The nanobody in this example covered a mostly helical patch on a DUF1722 domain-containing protein from Lactobacillales, a surface where nonpolar side chains lay between clusters of glutamates.

The target sequence was: MSDASLKTYQKQWAYQKYWVMAHSQQHYNALRELFKGNQWSEEKVLTFHCLIEEAQAIPPTVKSLRTAYQHVWGYFKKVASQEEKDHFKDLDAQLETKSEEMLCFLQEMTAHYQPSYLLSCRLITKGP

The starting nanobody sequence was: EVQLVESGGGLVQPGGSLTLSCAASGSVSGIVIMAWYRQAPGKKRELVAGITRGGRTRYMDSVKGRFTISRDNAKNSVYLQMNSLRAEDTAVYYCAATQLLYDVVPKYWGQGTLVTVSS

Structure prediction before any mutation:
């Protein structure tokens, strides 16, 4: 087990964390805990892949999408105009029927404001 | 409750081959990982190979290229093909299964099957 393996999986986790949150808070929490504590191991690598596979099988819910999109919105709170803030609130209130519009809006905000993490993360670049 | 039954252990010469089998029964629909561990006398039990429900595999470095894990979901079974066996592969081999999301270490274990590699 090497530092290169740990770094690889840390990057994979960073890429996927909000996507996982959009599918399952429980899987998000498990993956976050996986990187804490003891040395990285082959058991943890196997568990990482299992958690991603199981999250993919869980359809997003309105609750899990709201949580994930609110975390993404946090990148814009200090820079967004009042019109953009009002639009986010409107889409969030109607997320049951406006989830695709919310993703489109957050993608547009990402293109406009250029926050480095969101430009490459799975949830924004590939959707839920 | 999950029950795991191993088979296929025995005495083999260096360079030889064995196939270990493990059948799972009971509440098997929730098994997300199946794995083989081994324990030699005086040593810690160690992961040999694991396979996820989706077919992703991992191997310890010393067995890569020699051992192959596979899984038959229809039979709820996992197999370990062991080739090019060496004296240091001598151990009791345990089948193990994980059902719970937060468990890194498997919850269910078989009784073990002895593999002896000796002239």
């Amino acid at each position: 087990m090497s530092d290169a393996s740990l770094k690889t999986y840390q990057k994979q986790w960073a890429y996927q964390k909000y996507w996982v949150m959009a599918h399952s808070q429980q899987h998000y929490n498990a993956l976050r805990e996986l990187f804490k504590g003891n040395q990285w191991s082959e058991e943890k690598v196997l568990t990482f892949h299992c958690l991603i596979e199981e999250a993919q099988a869980i359809p997003p819910t309105v609750k899990s999408l709201r949580t994930a999109y609110q975390h993404v919105w946090g990148y814009f709170k200090k820079v967004a105009s009042q019109e953009e803030k009002d639009h986010f609130k409107d889409l969030d209130a109607q997320l049951e029927t406006k989830s695709e519009e919310m993703l489109c809006f957050l993608q547009e905000m990402t293109a406009h404001y250029q926050p480095s993490y969101l430009l490459s993360c799975r949830l924004i670049t590939k959707g839920p | 409750e999950v029950q795991l039954v191993e088979s296929g252990g025995g005495l083999v010469q260096p360079g030889g081959s064995l196939t270990l089998s493990c059948a799972a029964s009971g509440s098997v629909s929730g098994i997300v990982i199946m794995a083989w561990y081994r324990q030699a006398p005086g040593k810690k039990r160690e992961l040999v190979a694991g396979i996820t429900r989706g077919g992703r595999t991992r191997y310890m470095d010393s067995v890569k290229g020699r051992f192959t894990i596979s899984r038959d979901n229809a039979k709820n079974s996992v197999y370990l093909q062991m080739n090019s066996l060496r004296a240091e592969d001598t151990a009791v081999y345990y089948c193990a299964a994980t059902q719970l999301l937060y468990d890194v270490v498997p919850k269910y274990w078989g009784q073990g099957t002895l593999v002896t590699v000796s002239s």

All structures and outcomes here came from computation, and no affinity was measured. Residues are numbered sequentially along each chain, without an antibody numbering scheme.

In the starting model, CDR1 lay over the target's Leu46 and Cys50, CDR2 ran alongside from Glu42 to Glu54, and CDR3 reached across to Gln26 and Ala30. In each round, a script altered the best design so far, called the parent sequence.

Round 1 changed Val104 to Pro in CDR3, where the valine rested against the target's Glu43 and Lys44. The variant came out far behind in the prediction. Proline kept both contacts, but binder Val32 and Tyr102 lost their packing against target Glu54 and Gln26, respectively. Its constrained backbone may have disturbed the fit beyond its own position.

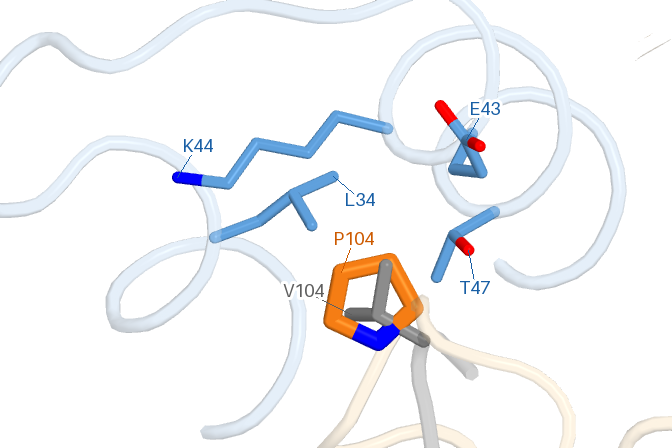
Val104 to Pro is shown with the old side chain in gray, the new one in orange and target Leu34, Glu43, Lys44 and Thr47 in blue. Each close-up shows one of several predicted models, with close polar atoms joined by dashes; the text counts only contacts that most of the models share.

Round 2 combined Gly50 to Lys in CDR2 with Tyr102 to Thr in CDR3. The glycine grazed target Leu46, while the tyrosine lay against Gln26 and Ala30 and hydrogen-bonded to the Gln26 backbone. The pair was predicted to destabilize the complex greatly. No reliable pose emerged, so the contacts could not show which substitution was responsible.

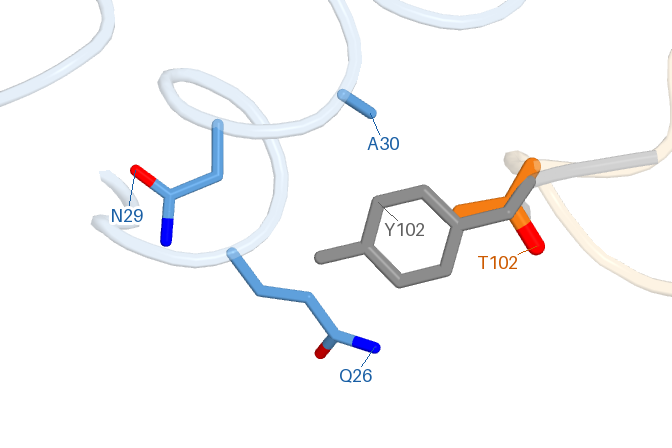
Tyr102 to Thr is overlaid on the parent's pose, near target Gln26, Asn29 and Ala30.

Round 3 changed Asp103 to Ser, at a CDR3 position that only brushed target Thr47. This design came out ahead in the prediction and became the parent sequence. Serine made equally little contact, leaving the gain unexplained, although shedding a negative charge near an acidic surface may have helped.

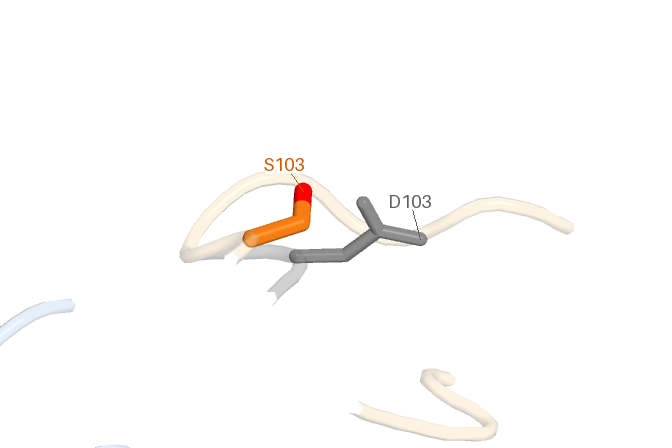
Asp103 to Ser is shown with no target residue near enough to draw.

Round 4 changed Val32 to Ile and Ile33 to Val in CDR1. Both original residues touched target Cys50, with Val32 also reaching Glu54 and Ile33 reaching Leu46. The prediction put the variant far behind. Although each side chain differed by only one carbon, the nanobody could not be placed with confidence, and the cause remained unclear.

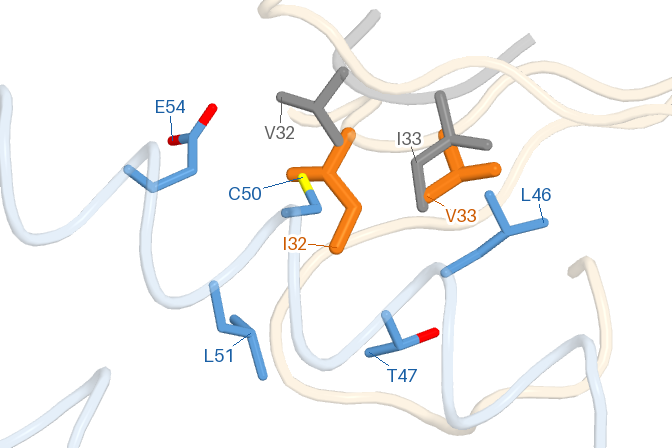
Val32 to Ile and Ile33 to Val appear with target Leu46, Cys50 and Glu54.

In round 5, Ile51 to Arg accompanied Arg53 to Lys in CDR2. Ile51 scarcely met target Leu46, whereas Arg53 formed a salt bridge with Glu54. Together the substitutions were predicted to destabilize the complex. Arg51 stayed peripheral, Lys53 found no lasting partner, and binder Val32 lost contact with Glu54. Lysine's positive charge may have been insufficient without arginine's reach and hydrogen-bonding geometry, though its effect was not isolated.

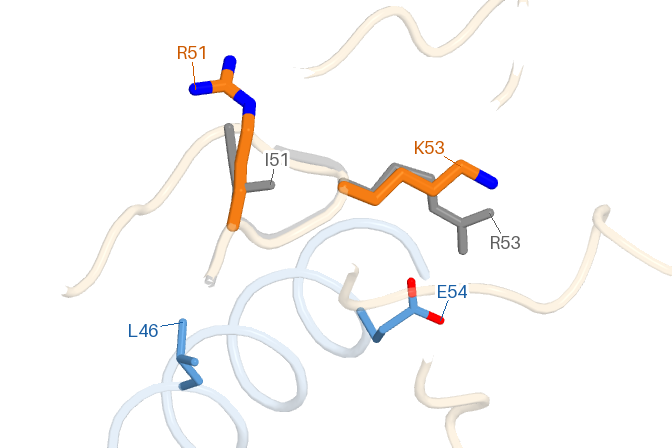
Ile51 to Arg and Arg53 to Lys are drawn with target Leu46 and Glu54.

Round 6 changed Gly50 to Ile and Ile51 to Val, two CDR2 residues at the fringe of target Leu46. The design fell behind in the prediction. Ile50 pressed against Leu46 and Cys50, Val51 made no consistent contact, and the pose shifted. CDR2 gained other interactions, but binder Val32 lost Cys50, and Ile33 lost both Leu46 and Cys50. The added bulk may have displaced CDR1 from the nonpolar patch.

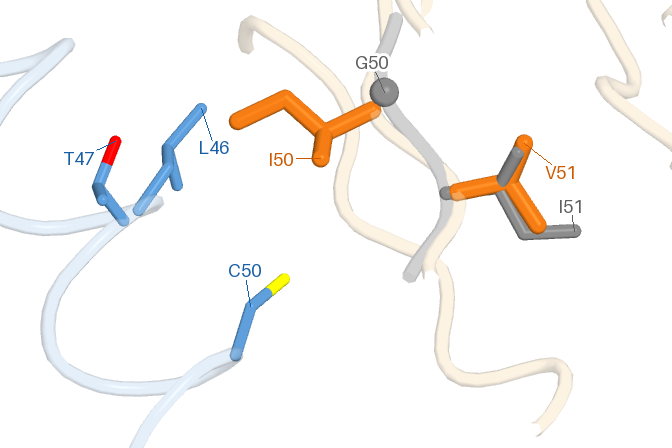
Gly50 to Ile and Ile51 to Val are shown near target Leu46, Thr47 and Cys50, with the parent overlaid on the new pose.

Round 7 paired Val32 to Leu with Thr52 to Gln. The valine contacted target Cys50 and Glu54, and the CDR2 threonine sat against Leu46 and Cys50 while hydrogen-bonding to Glu53. A large destabilization was predicted, and the model gave no dependable pose. Glutamine may have been too long for the threonine's place, but the two effects could not be separated.

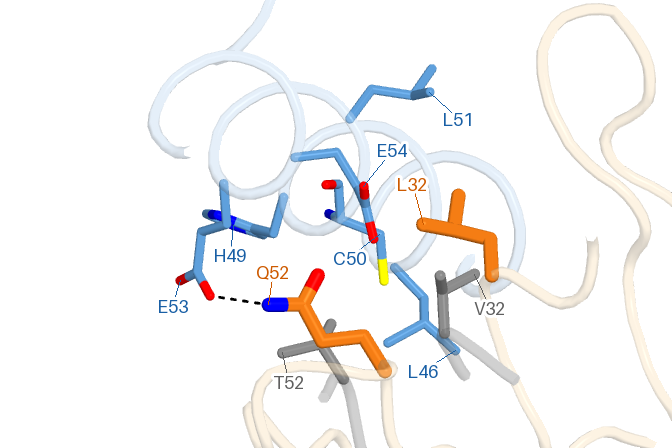
Val32 to Leu and Thr52 to Gln appear beside target Leu46, Cys50, Glu53 and Glu54.

Round 8 changed Gly54 to Tyr in CDR2 and Tyr102 to Gly in CDR3. Gly54 had only skimmed target Glu53, and Tyr102 had covered Gln26 and Ala30. The variant came out far behind in the prediction. Tyr54 met Glu53 and hydrogen-bonded to target Glu54, but Gly102 held no contact, and binder Leu101 lost target His27. Loosening CDR3 may have outweighed the new interactions.

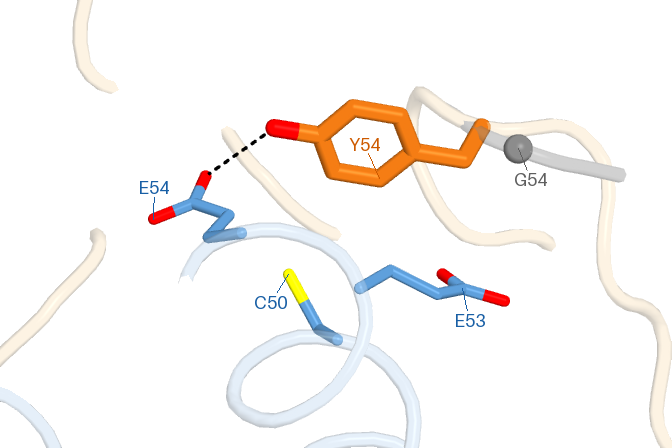
Gly54 to Tyr is shown with target Cys50, Glu53 and Glu54.

Round 9 changed Gly54 to Lys and Arg58 to Glu, both in CDR2. The glycine hardly reached target Glu53, while the arginine formed a salt bridge with Glu42 and lay along Val45 and Leu46. The pair was predicted to stabilize the complex, and both substitutions entered the parent sequence. Lys54 now leaned on Glu53, and Glu58 touched Glu42, Val45 and Leu46 without the salt bridge. Positive charge near Glu53 plausibly helped, though neither substitution could be credited alone.

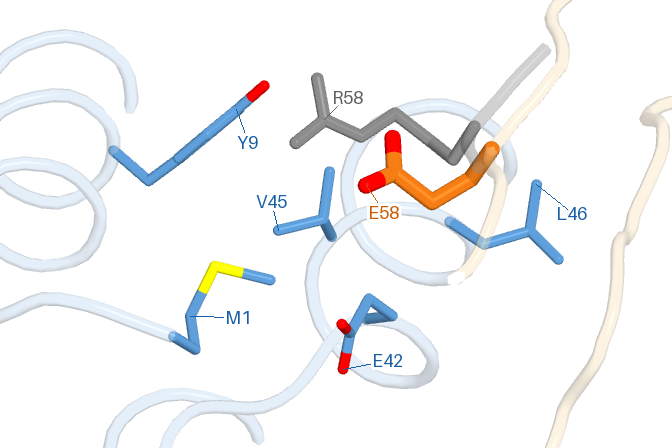
Arg58 to Glu is drawn among target Met1, Tyr9, Glu42, Val45 and Leu46.

Round 10 combined Val32 to Leu with Ile33 to Val, where CDR1 covered target Leu46, Cys50 and Glu54. The prediction was essentially level, and the parent sequence was retained. Leu32 kept Cys50 and Glu54, while the shorter Val33 kept only Cys50. Each substitution had appeared in an earlier poor variant, so those losses probably depended on the accompanying change or the earlier parent.

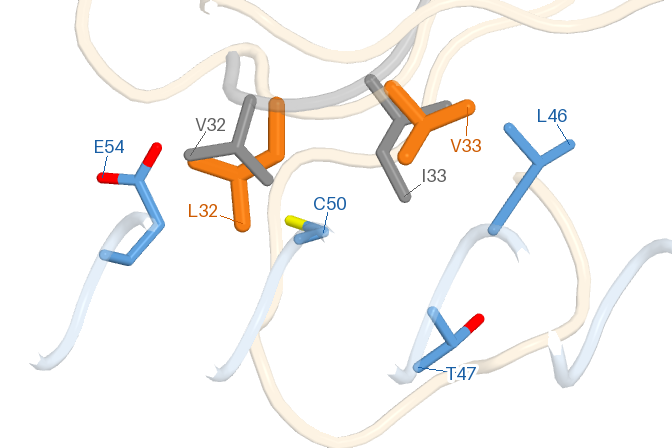
Val32 to Leu and Ile33 to Val appear with target Leu46, Thr47, Cys50 and Glu54.

Round 11 joined Val32 to Leu with Arg53 to Ser. The valine touched target Cys50 and Glu54, and the arginine paired with the charge of Glu54. This variant came out behind in the prediction. Leucine preserved the valine's contacts, but serine made no regular contact, pointing to the missing salt bridge as the likely cost.

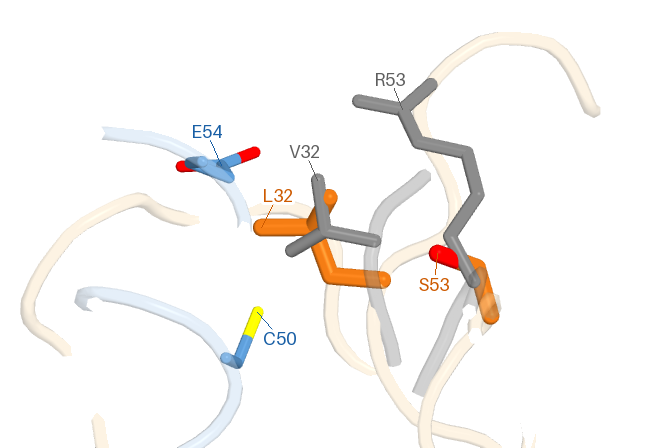
Val32 to Leu and Arg53 to Ser are shown beside target Cys50 and Glu54.

Round 12 changed only Arg53 to Ser, replacing the salt-bridge partner of target Glu54. The substitution was predicted to destabilize the complex severely. Serine again found no partner, and binder Val32 also lost Glu54. This isolated the arginine's importance and suggested that Leu32, by keeping hold of Glu54, had softened the loss in round 11.

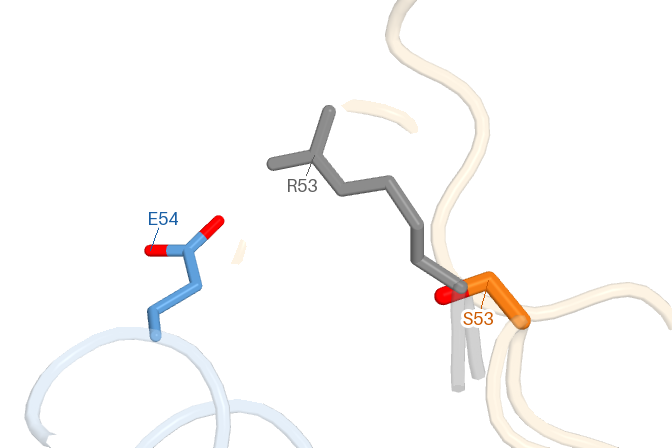
Arg53 to Ser is drawn with target Glu54.

Round 13 changed Lys54 to Asn, where the lysine rested on target Glu53. The prediction placed the variant behind its parent. Asparagine still touched Glu53, but binder Arg56 lost its hydrogen bond to target His49. Contact alone seemed insufficient at this position, consistent with a benefit from lysine's charge.

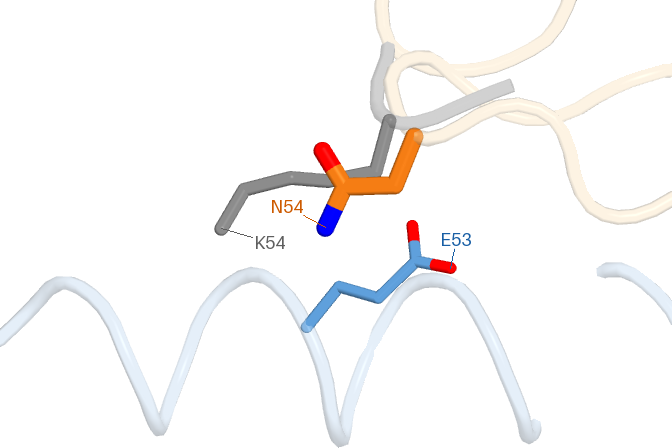
Lys54 to Asn appears next to target Glu53.

Round 14 changed Gly50 to Ser in CDR2 and Leu100 to Val in CDR3. The glycine lightly touched target Leu46, and the leucine had no persistent contact. The design came out far behind in the prediction. Ser50 remained marginal, and Val100 gained Thr47, Cys50 and Leu51. However, the binder's framework Leu47 lost target Glu42 and Glu43, and Thr52 lost its hydrogen bond to Glu53. The new packing apparently came at the expense of more useful interactions.

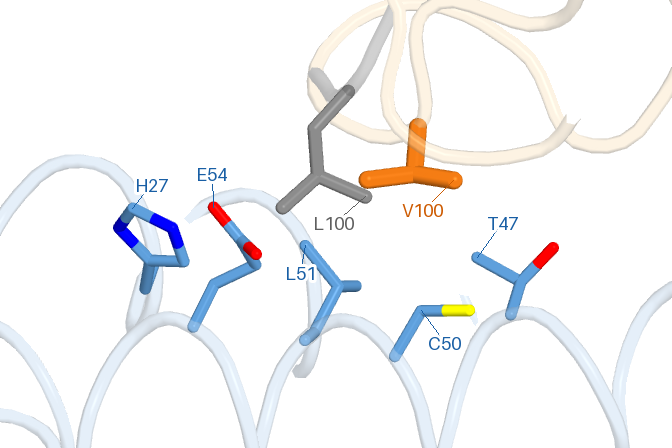
Leu100 to Val is shown with target His27, Thr47, Cys50, Leu51 and Glu54.

Round 15 changed Tyr102 to Gly and Val105 to Leu. In the model of this parent, neither CDR3 residue consistently touched the target. Predicted stability was about unchanged, and the parent sequence stood. Gly102 remained unengaged, while Leu105 reached target Glu43. Removing the tyrosine may have mattered less than in round 8 because it no longer had steady contacts to lose.

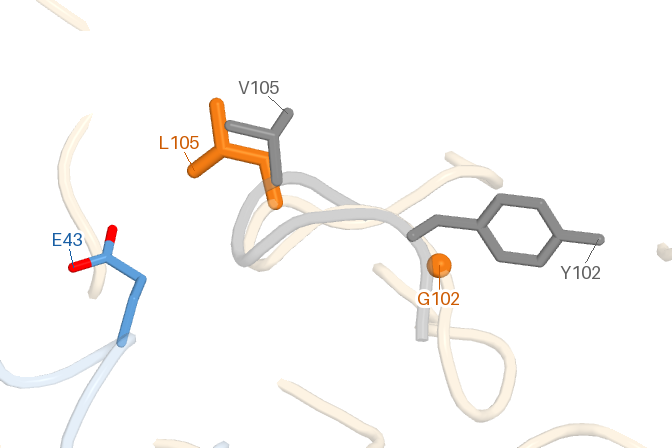
Tyr102 to Gly and Val105 to Leu are drawn with target Glu43.

Round 16 changed Arg56 to Tyr in CDR2 and Leu101 to Ile in CDR3. The arginine lay against target His49 and hydrogen-bonded to it, while the leucine touched His27 and Leu51. The pair came out ahead in the prediction and was kept. Tyr56 preserved both interactions with His49 and added Val45 and Leu46, while Ile101 exchanged His27 for Cys50. Fuller coverage of the nonpolar patch was a likely reason, with either substitution possibly contributing.

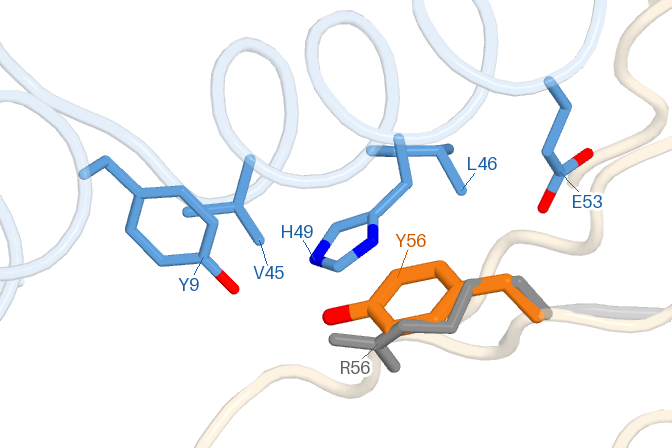
Arg56 to Tyr appears among target Tyr9, Val45, Leu46, His49 and Glu53.

The best design overall thus carried Gly54 to Lys, Arg56 to Tyr, Arg58 to Glu, Leu101 to Ile and Asp103 to Ser. It came out far ahead of the starting nanobody in the prediction, with a confidently modelled interface.

Its sequence was: EVQLVESGGGLVQPGGSLTLSCAASGSVSGIVIMAWYRQAPGKKRELVAGITRKGYTEYMDSVKGRFTISRDNAKNSVYLQMNSLRAEDTAVYYCAATQLIYSVVPKYWGQGTLVTVSS

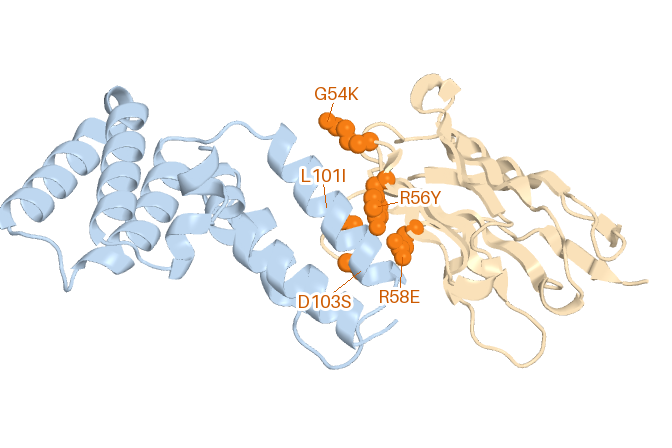
The whole final complex is shown with the target in pale blue, the binder in pale orange and the substituted side chains as orange spheres.

For this target, the predictions favored a nonpolar center with polar partners around it. Aliphatic side chains at binder positions 32, 33 and 101 covered target Leu46, Cys50 and Leu51, while Tyr56 added an aromatic surface and a hydrogen bond to His49. At one acidic end, the clearest preference was for arginine at binder position 53 opposite target Glu54, supported by a positive Lys54 and a small, hydrogen-bonding Thr52 at Glu53. At the other end, binder Leu47, Glu58 and Val104 supplied packing around target Glu42 and Glu43. A salt bridge proved dispensable there, and the model even tolerated binder Asp61 near the like charge of Glu42.

The predictions disfavored proline at binder position 104, every variant that replaced Arg53, and every variant that enlarged Gly50, although that glycine was never changed alone. They also disfavored designs that gained new contacts while pulling CDR1 or framework Leu47 away from the target.